A binder at this site must cover exposed aromatic rings while satisfying the acidic, basic and hydroxyl groups around them, on a surface made of β-strands and adjoining loops. The target is a fibronectin type-III domain-containing protein from an Acidobacteriota bacterium, and the binder is a nanobody.

Target sequence: MSRVDQGKSGELLVKVTPVQRARHYEIRYGALGTGGTPATTFGSTAIASAQKAASVDNLTPGTTYTFQVRAYGKLGFTEWSNPVQRMCI

Starting nanobody: QVQLAESGGGLVQPGGSLRLSCSASGGSSNFYYVGWYRQAPGKQRELVASIFSVERDDTNYADSVKGRFTISRDNVEKRVYLEMNNLKPEDTAVYYCNAAGNGADYWGQGTQVTVSS

Structure prediction before any mutation:
């Protein structure tokens, strides 16, 4: 599971909960629509370590984003985590 | 829109070799993950080999293919290869290329590999 903190304006910081034996993690994120409708398009990034928060920048202040994480290991990817939402400032 | 295409499958005798290729078209091809999966009739799809490229390439192999299969990436041609050596009848399956990046997973249509005497 992950948490999302505010960084600089237009930047959110994703702290990934470490998974034992994970080799990498993938973070996907999408902007919610008007009235909080579900995101329909997503960006993604990958990190090798959950030790530091991952920066996701170039986001629109005032827009709420949904975030999910999955770990990658010997047998492939885990399921996507439950989503976490955060408005970018 | 991104499309993946596999090639290199075919019929081969036990002990033989094949090289599969996966290429992307129709958009950005800067994926940080490419994996080869296979599915035999009546079985679930399984990971065979993968390469994750964040800071450096990190290859991963199923135990059943270690020492026989090699995954590699050609960053100039934007292709990923699976070299399969010492093929065995249990390697018979449809092989799929899977790529992750740009917020989505992409899958090819599959290429048949048949290992039979």
């Amino acid at each position: 599971m992950s948490r999302v903190d505010q960084g600089k304006s237009g930047e959110l910081l994703v702290k990934v909960t470490p998974v034992q034996r994970a080799r990498h993690y993938e973070i996907r994120y999408g902007a919610l629509g008007t009235g909080g409708t579900p995101a329909t398009t997503f960006g993604s990034t990958a990190i090798a370590s959950a030790q530091k928060a991952a920066s996701v920048d170039n986001l629109t202040p005032g827009t709420t984003y949904t975030f999910q994480v999955r770990a990658y290991g010997k047998l492939g990817f885990t399921e996507w985590s439950n989503p976490v939402q955060r408005m970018c400032i | 829109q991104v499309q993946l295409a596999e090639s290199g499958g075919g019929l081969v005798q036990p002990g033989g070799s094949l090289r599969l290729s996966c290429s992307a078209s129709g958009g950005s091809s800067n994926f940080y993950y490419v994996g080869w999966y296979r599915q035999a009739p009546g079985k679930q799809r399984e990971l065979v080999a993968s390469i994750f490229s964040v800071e450096r390439d990190d290859t991963n192999y199923a135990d059943s293919v270690k020492g026989r299969f090699t995954i590699s990436r050609d960053n100039v041609e934007k292709r990923v290869y699976l070299e399969m050596n010492n093929l065995k009848p249990e390697d018979t399956a449809v092989y799929y290329c899977n790529a992750a990046g740009n917020g989505a997973d992409y899958w090819g249509q599959g290429t048949q590999v048949t290992v039979s005497s």

All structures and effects on binding are computed from a model of the interface, not measured. Numbering is sequential along each chain and follows no antibody scheme. Residues belong to the binder unless assigned to the target. Each variant is built on the running best, initially the starting nanobody.

## Variant 1: V54H, D105Y

Val54 in CDR2 rests against target His24 and Ala46, while Asp105 in CDR3 forms a salt bridge with target Arg70. Once V54H and D105Y are introduced, the predicted interaction weakens greatly. No reliable binding mode emerges. The lost charge pair or the added bulk at either position could be responsible.

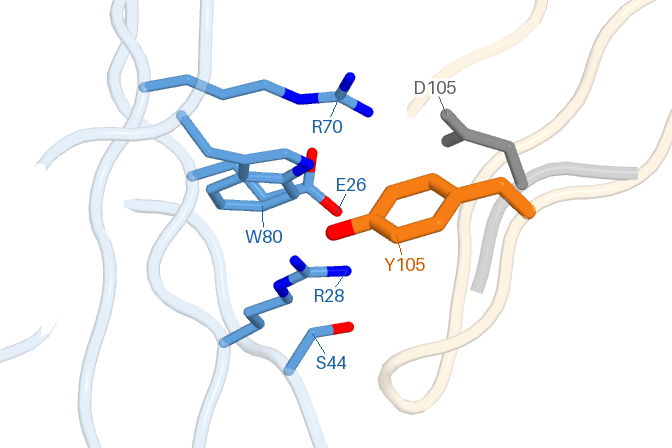
D105Y overlaid on the earlier pose near target Glu26 and Arg70, with the old side chain gray, the new one orange and target residues blue. Dashes in these pictures mark polar contacts in a single prediction; the text follows the consensus of the predictions, so the two can differ.

## Variant 2: N102D, D105E

In CDR3, the Asn102 backbone hydrogen-bonds to target Ser44, and Asp105 lies near target Glu26 as well as Arg70. The binder bearing N102D and D105E is predicted to stick better than the running best, and both swaps are kept. Asp102 retains the backbone bond, and Glu105 pairs with target Arg70 without the close approach to Glu26. Reduced repulsion is a plausible reason, although neither swap is tested alone.

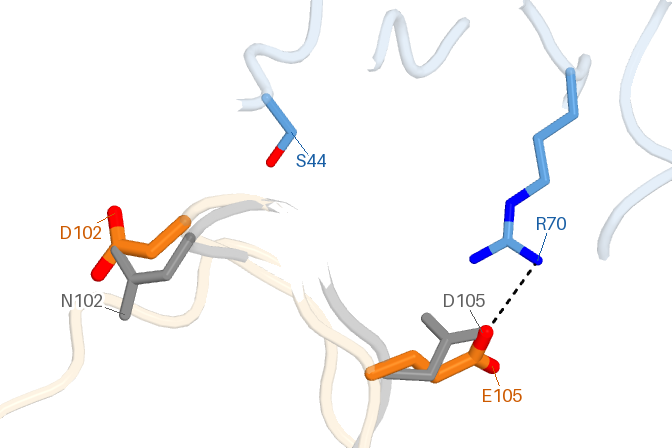
N102D and D105E with target Ser44 and Arg70.

## Variant 3: T59S, A100K

Thr59 in CDR2 bonds through its backbone to target Arg23, and Ala100 in CDR3 grazes target Glu26 and Arg70. The binder with T59S and A100K is expected to underperform the running best by far. Its placement becomes uncertain, perhaps because lysine brings a long, positive side chain near target Arg70.

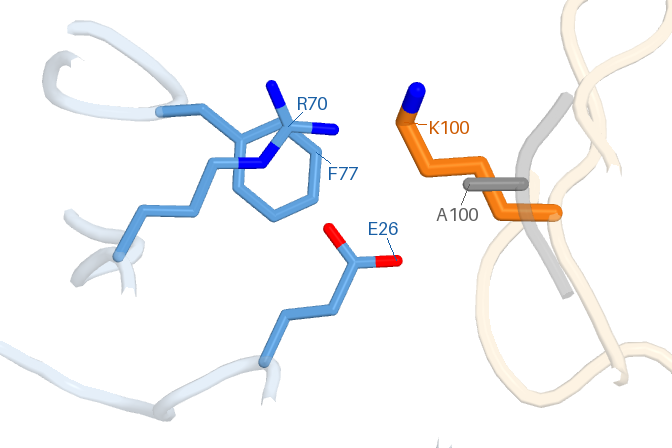
A100K with target Glu26, Arg70 and Phe77.

## Variant 4: F52M, A100V

Phe52 in CDR2 lies against target His24, Ala46, Tyr72 and Phe77, whereas Ala100 hardly reaches the target. In the computational screen, F52M with A100V leaves binding about unchanged, and the pair is not kept. Met52 gives up target Ala46 and Val100 just brushes target Phe77, small changes that may offset each other.

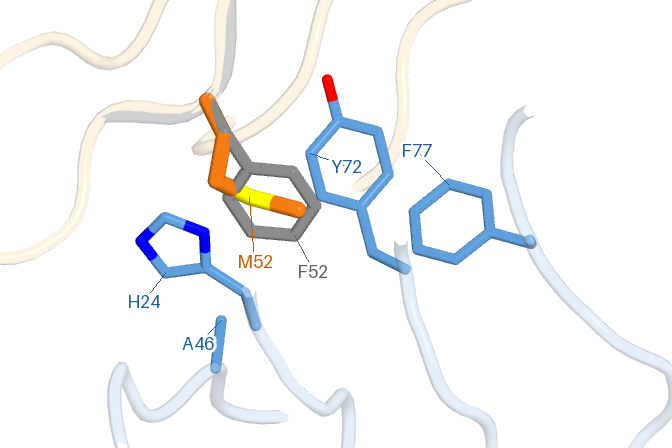
F52M with target His24, Ala46, Tyr72 and Phe77.

## Variant 5: F52M

Here Phe52 is swapped alone, at the same largely aromatic patch. The predicted call is little change in binding, so the running best stands. Met52 again misses target Ala46, Asp58 gains a hydrogen bond to target His24, and Asn60 loses its bond to target Tyr72. Flexible, nonpolar methionine appears to be an adequate substitute for the ring.

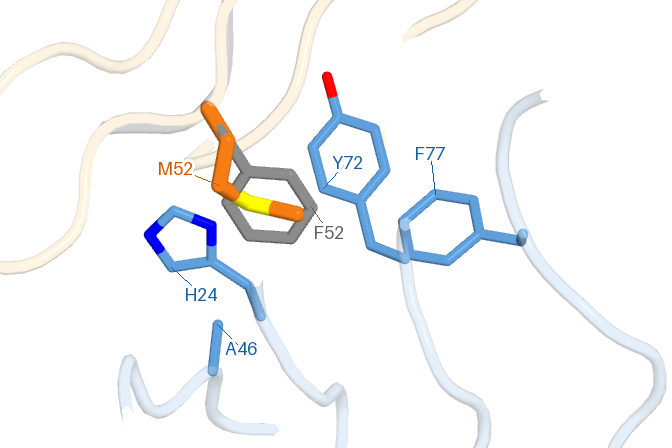
F52M beside target His24, Ala46, Tyr72 and Phe77.

## Variant 6: N30D, G101A

Asn30 in CDR1 has no persistent target contact, and Gly101 in CDR3 skims target Ser44. Assessed with N30D and G101A, the modelled binder underperforms the running best. Contacts at both positions are unchanged, but Tyr32 no longer nestles against target Ser44, which may reflect a shift in the loops.

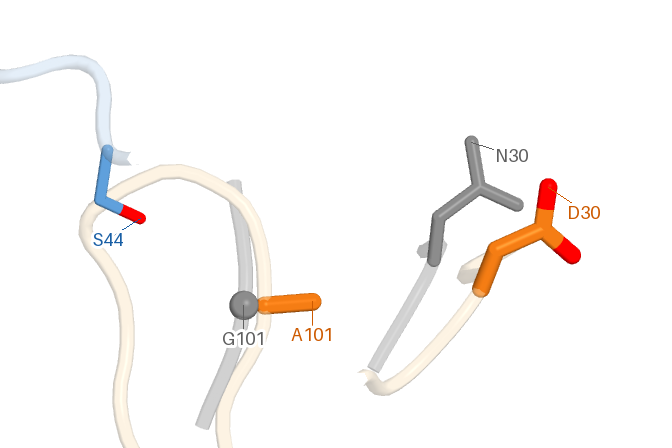
G101A and N30D with target Ser44.

## Variant 7: Y33P

Tyr33 in CDR1 leans on target Tyr72 and Phe77. Once Y33P is introduced, the computed interaction weakens sharply. The complex has no dependable arrangement. Proline removes the aromatic ring and restricts the backbone, and either effect could explain the loss.

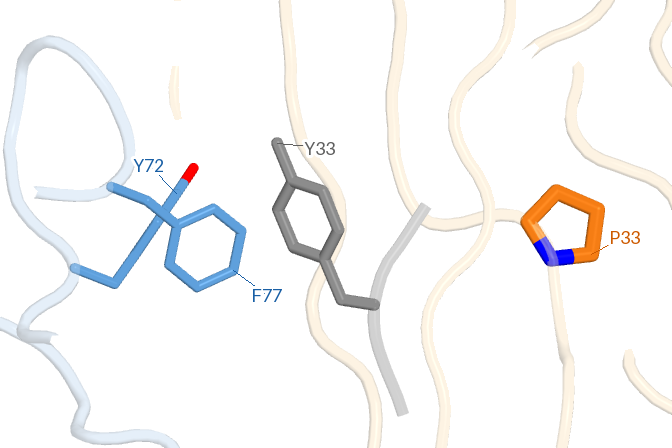
Y33P overlaid on the earlier pose, with target Tyr72 and Phe77.

## Variant 8: Y32L, D58N

Tyr32 in CDR1 hydrogen-bonds to target Glu26 and Ser44 and lies along target Thr45 and Ala46. Asp58 in CDR2 pairs with target Arg23. The binder bearing Y32L and D58N is predicted to stick far worse than the running best. It cannot be placed reliably, plausibly because leucine lacks the hydroxyl and asparagine the charge.

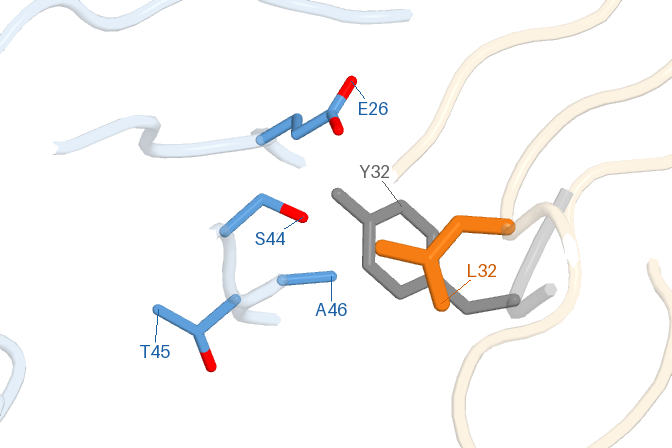
Y32L with target Glu26, Ser44, Thr45 and Ala46.

## Variant 9: S50G

Ser50 in CDR2 hydrogen-bonds to target Tyr72. The binder with S50G is predicted to outbind the running best, and the swap is kept. Gly50 scarcely meets target Tyr72, but Tyr33 now hydrogen-bonds to that residue and framework Asn60 settles against it. The extra room may allow a closer fit around the ring, outweighing the loss of Val54's contact with target His24 and of Asn60's bonds to the target backbone at Gly73 and Lys74.

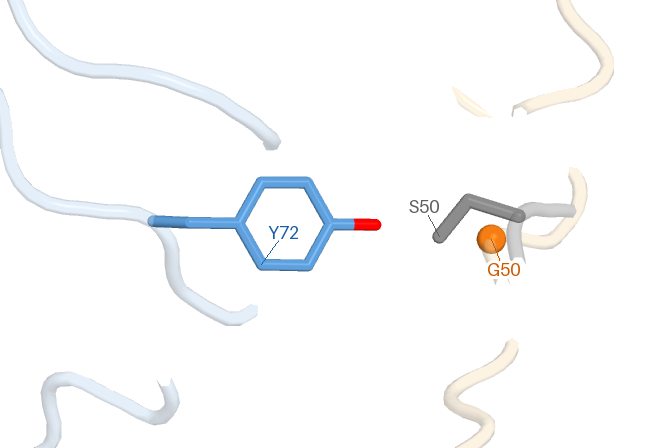
S50G with target Tyr72.

## Variant 10: Y33W, F52L

Tyr33 and Phe52 both cover target Tyr72 and Phe77. In the screen, Y33W with F52L is predicted to weaken binding severely. No clear binding mode remains. Tryptophan is larger and lacks the hydroxyl, while leucine is shorter and branched, so either may fit this patch poorly.

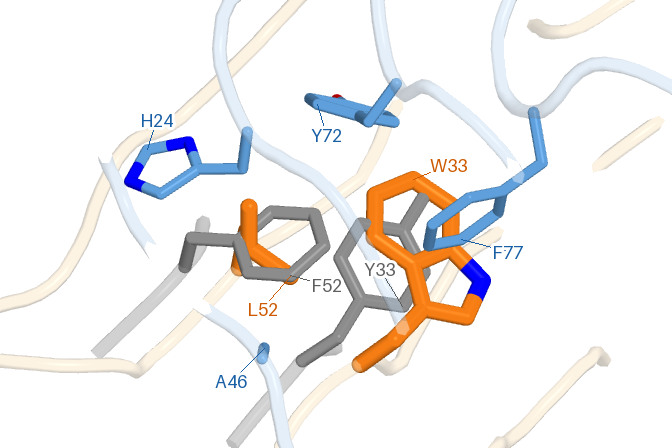
F52L and Y33W with target His24, Ala46, Tyr72 and Phe77.

## Variant 11: D102G, G103K

Asp102 and Gly103 in CDR3 both make backbone hydrogen bonds to target Ser44. For D102G with G103K, the predicted call is reduced binding. Gly102 keeps its bond and also engages the target Ser44 backbone, whereas Lys103 loses its bond and only skirts target Phe42, Gly43 and Ser44. A side chain at 103 may disfavor the backbone shape that bond requires.

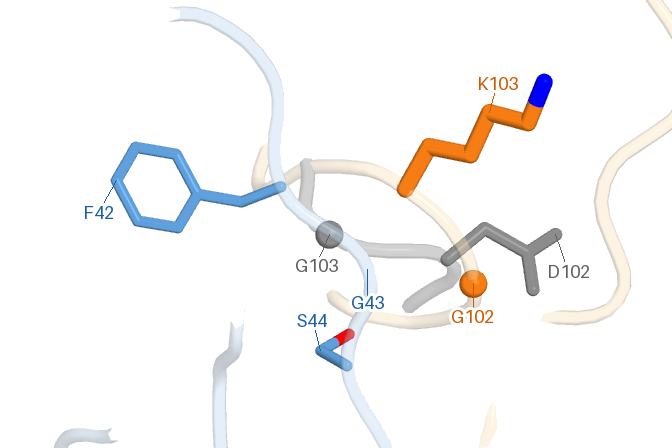
D102G and G103K with target Phe42, Gly43 and Ser44.

## Variant 12: Y32V, G50E

Tyr32 bonds to target Glu26 and Ser44, and Gly50 sits just within reach of target Tyr72. Assessed with Y32V and G50E, the modelled binder falls far short of the running best. Its position is unresolved. Valine cannot make tyrosine's side-chain hydrogen bonds, and glutamate may crowd target Tyr72.

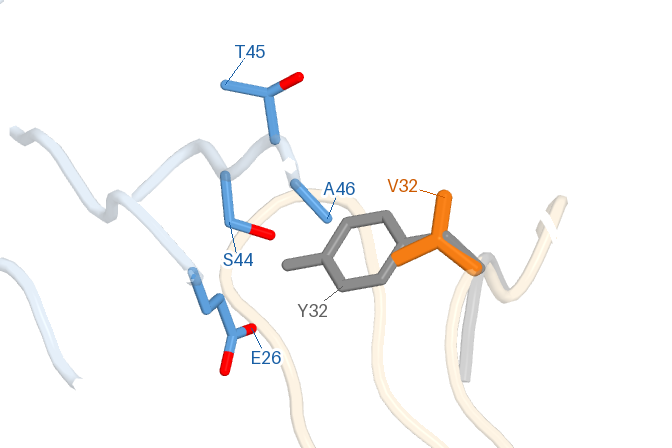
Y32V overlaid on the earlier pose, with target Glu26, Ser44, Thr45 and Ala46.

## Variant 13: Y32S, F52L

Tyr32 and Phe52 cover neighboring patches that meet at target Ala46. Once Y32S and F52L are introduced, the predicted interaction weakens greatly. No trustworthy complex emerges, possibly because the smaller side chains leave too much surface uncovered.

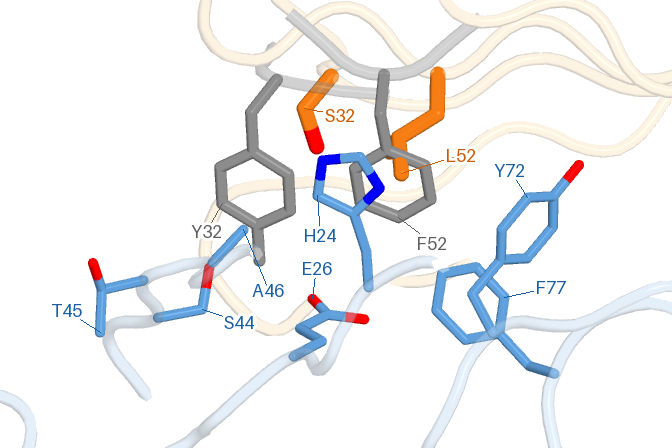
F52L and Y32S with target His24, Glu26, Ser44, Ala46, Tyr72 and Phe77.

## Variant 14: G50F

Gly50 makes only glancing contact with target Tyr72. The binder bearing G50F is expected to stick far worse than the running best. It finds no well-defined placement. Together with the gain from S50G, this suggests that position 50 has very little room.

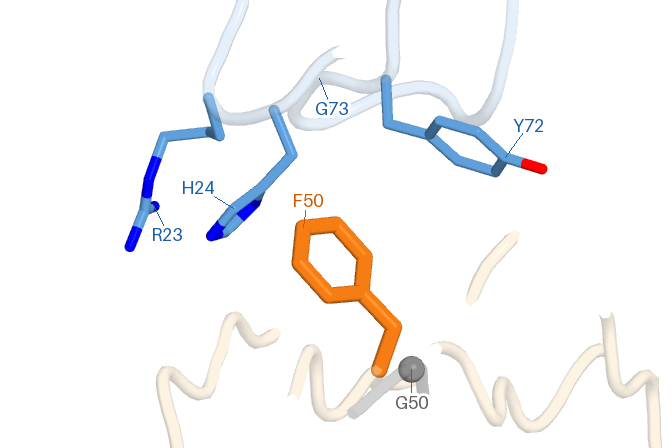
G50F with target Arg23, His24, Tyr72 and Gly73.

## Variant 15: F52M, A100V

The swaps of variant 4 recur, now alongside Gly50. Phe52 contacts target His24, Ala46, Tyr72 and Phe77, and Ala100 grazes target Glu26 and Arg70. The binder with F52M and A100V is predicted to outbind the running best, and both are kept.

Met52 loses target Ala46, but Val100 now presses against target Phe77. Val54 and Asn60 regain the contacts lost in variant 9, while the contacts with target Tyr72 gained there disappear. Gly50 may let the binder seat so that valine becomes useful, although the swaps are not separated on this background.

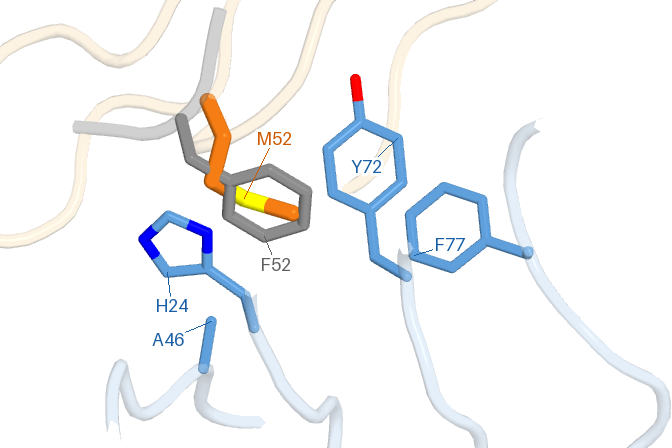
F52M among target His24, Ala46, Tyr72 and Phe77.

## Variant 16: G103F

The Gly103 backbone hydrogen-bonds to target Ser44. In the screen, G103F is predicted to weaken binding greatly. Phe103 lies against target Phe42 and Gly43, but the hydrogen bond is gone. The added nonpolar contact apparently cannot replace the backbone geometry that glycine allows.

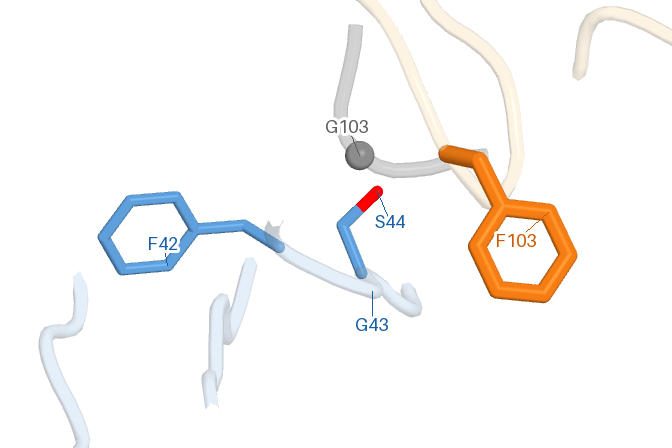
G103F with target Phe42, Gly43 and Ser44.

## Variant 17: D58L, G103F

Asp58 pairs with target Arg23 and touches target His24, while Gly103 bonds to target Ser44. For D58L with G103F, the predicted call is far weaker binding. The interface is no longer well defined. G103F is already damaging alone, and losing the salt bridge may compound the effect.

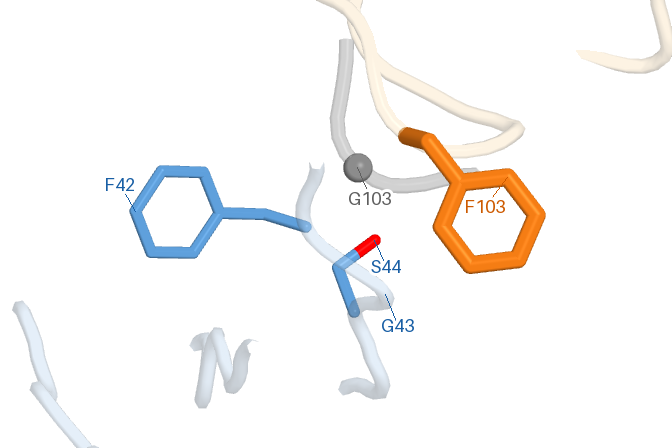
G103F beside target Phe42, Gly43 and Ser44.

## Variant 18: Y32N, G101L

Tyr32 spans target Glu26 and the strand from Ser44 to Ala46, which Gly101 only brushes. Assessed with Y32N and G101L, the modelled binder performs far below the running best. No reliable arrangement is found. Asparagine is probably too short to stand in for tyrosine, and leucine may distort CDR3.

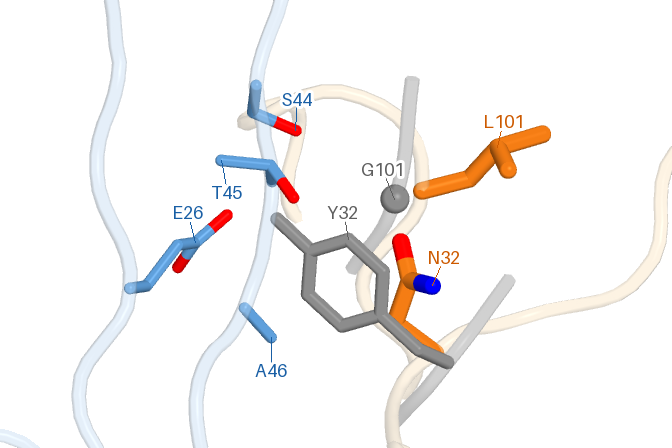
Y32N and G101L with target Glu26, Ser44, Thr45 and Ala46.

## Variant 19: V54H, D102L

Val54 rests on target His24 and Ala46, while Asp102 now only skims target Phe42 and Ser44. Once V54H and D102L are introduced, the computed interaction weakens sharply. The binder's placement is uncertain. V54H also appears in variant 1, suggesting that histidine fits poorly here, but it is never tested alone.

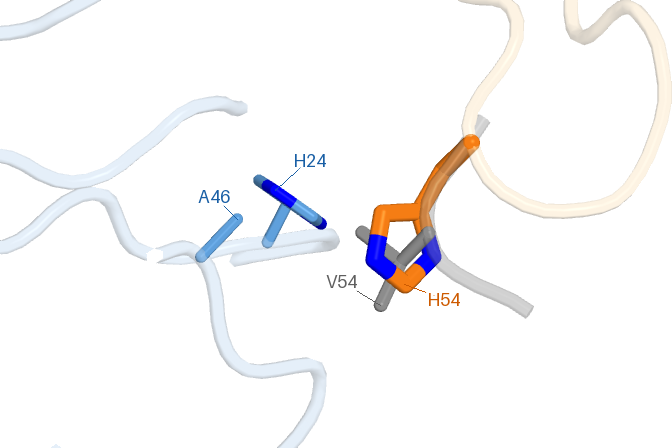
V54H with target His24 and Ala46.

## The final design and the target's preferences

The overall best is variant 15, which carries S50G, F52M, A100V, N102D and D105E. It is predicted to bind far better than the start, with a confidently modelled interface.

Final sequence: QVQLAESGGGLVQPGGSLRLSCSASGGSSNFYYVGWYRQAPGKQRELVAGIMSVERDDTNYADSVKGRFTISRDNVEKRVYLEMNNLKPEDTAVYYCNAVGDGAEYWGQGTQVTVSS

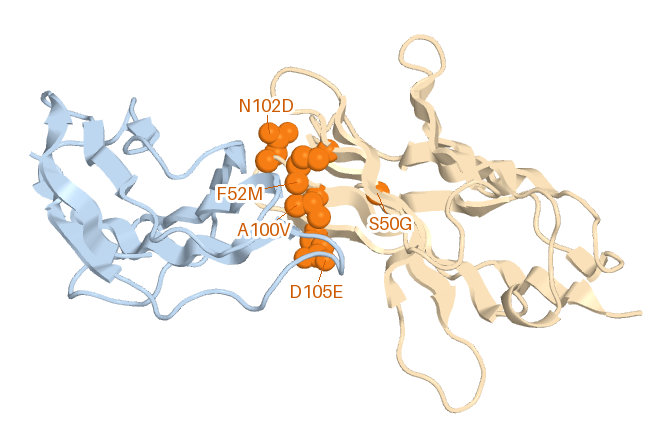
The final complex, with the target pale blue, the binder pale orange and side chains that differ from the start as orange spheres.

The predictions favor aromatic and nonpolar cover for target His24, Ala46, Tyr72 and Phe77, supplied by Tyr33, Val54 and methionine or phenylalanine at 52. Glycine is preferred at 50, and with it the pair Met52 and Val100. Tyr32 and the Gly103 backbone hold target Ser44, and Tyr32 also bonds to target Glu26.

Acidic residues meet the target's basic ones: Asp58 pairs with target Arg23, and Glu105 with target Arg70 while staying clear of Glu26. Framework Leu47, Asn60, Tyr61 and Asp63 engage the target loop around Lys74 and Leu75, but are never varied.

The predictions disfavor proline at 33 and bulk at 50 or 103. Replacing Tyr32, neutralizing Asp58, or introducing Leu52, His54 or Lys100 also accompanies large predicted losses, although these are seen only alongside other swaps.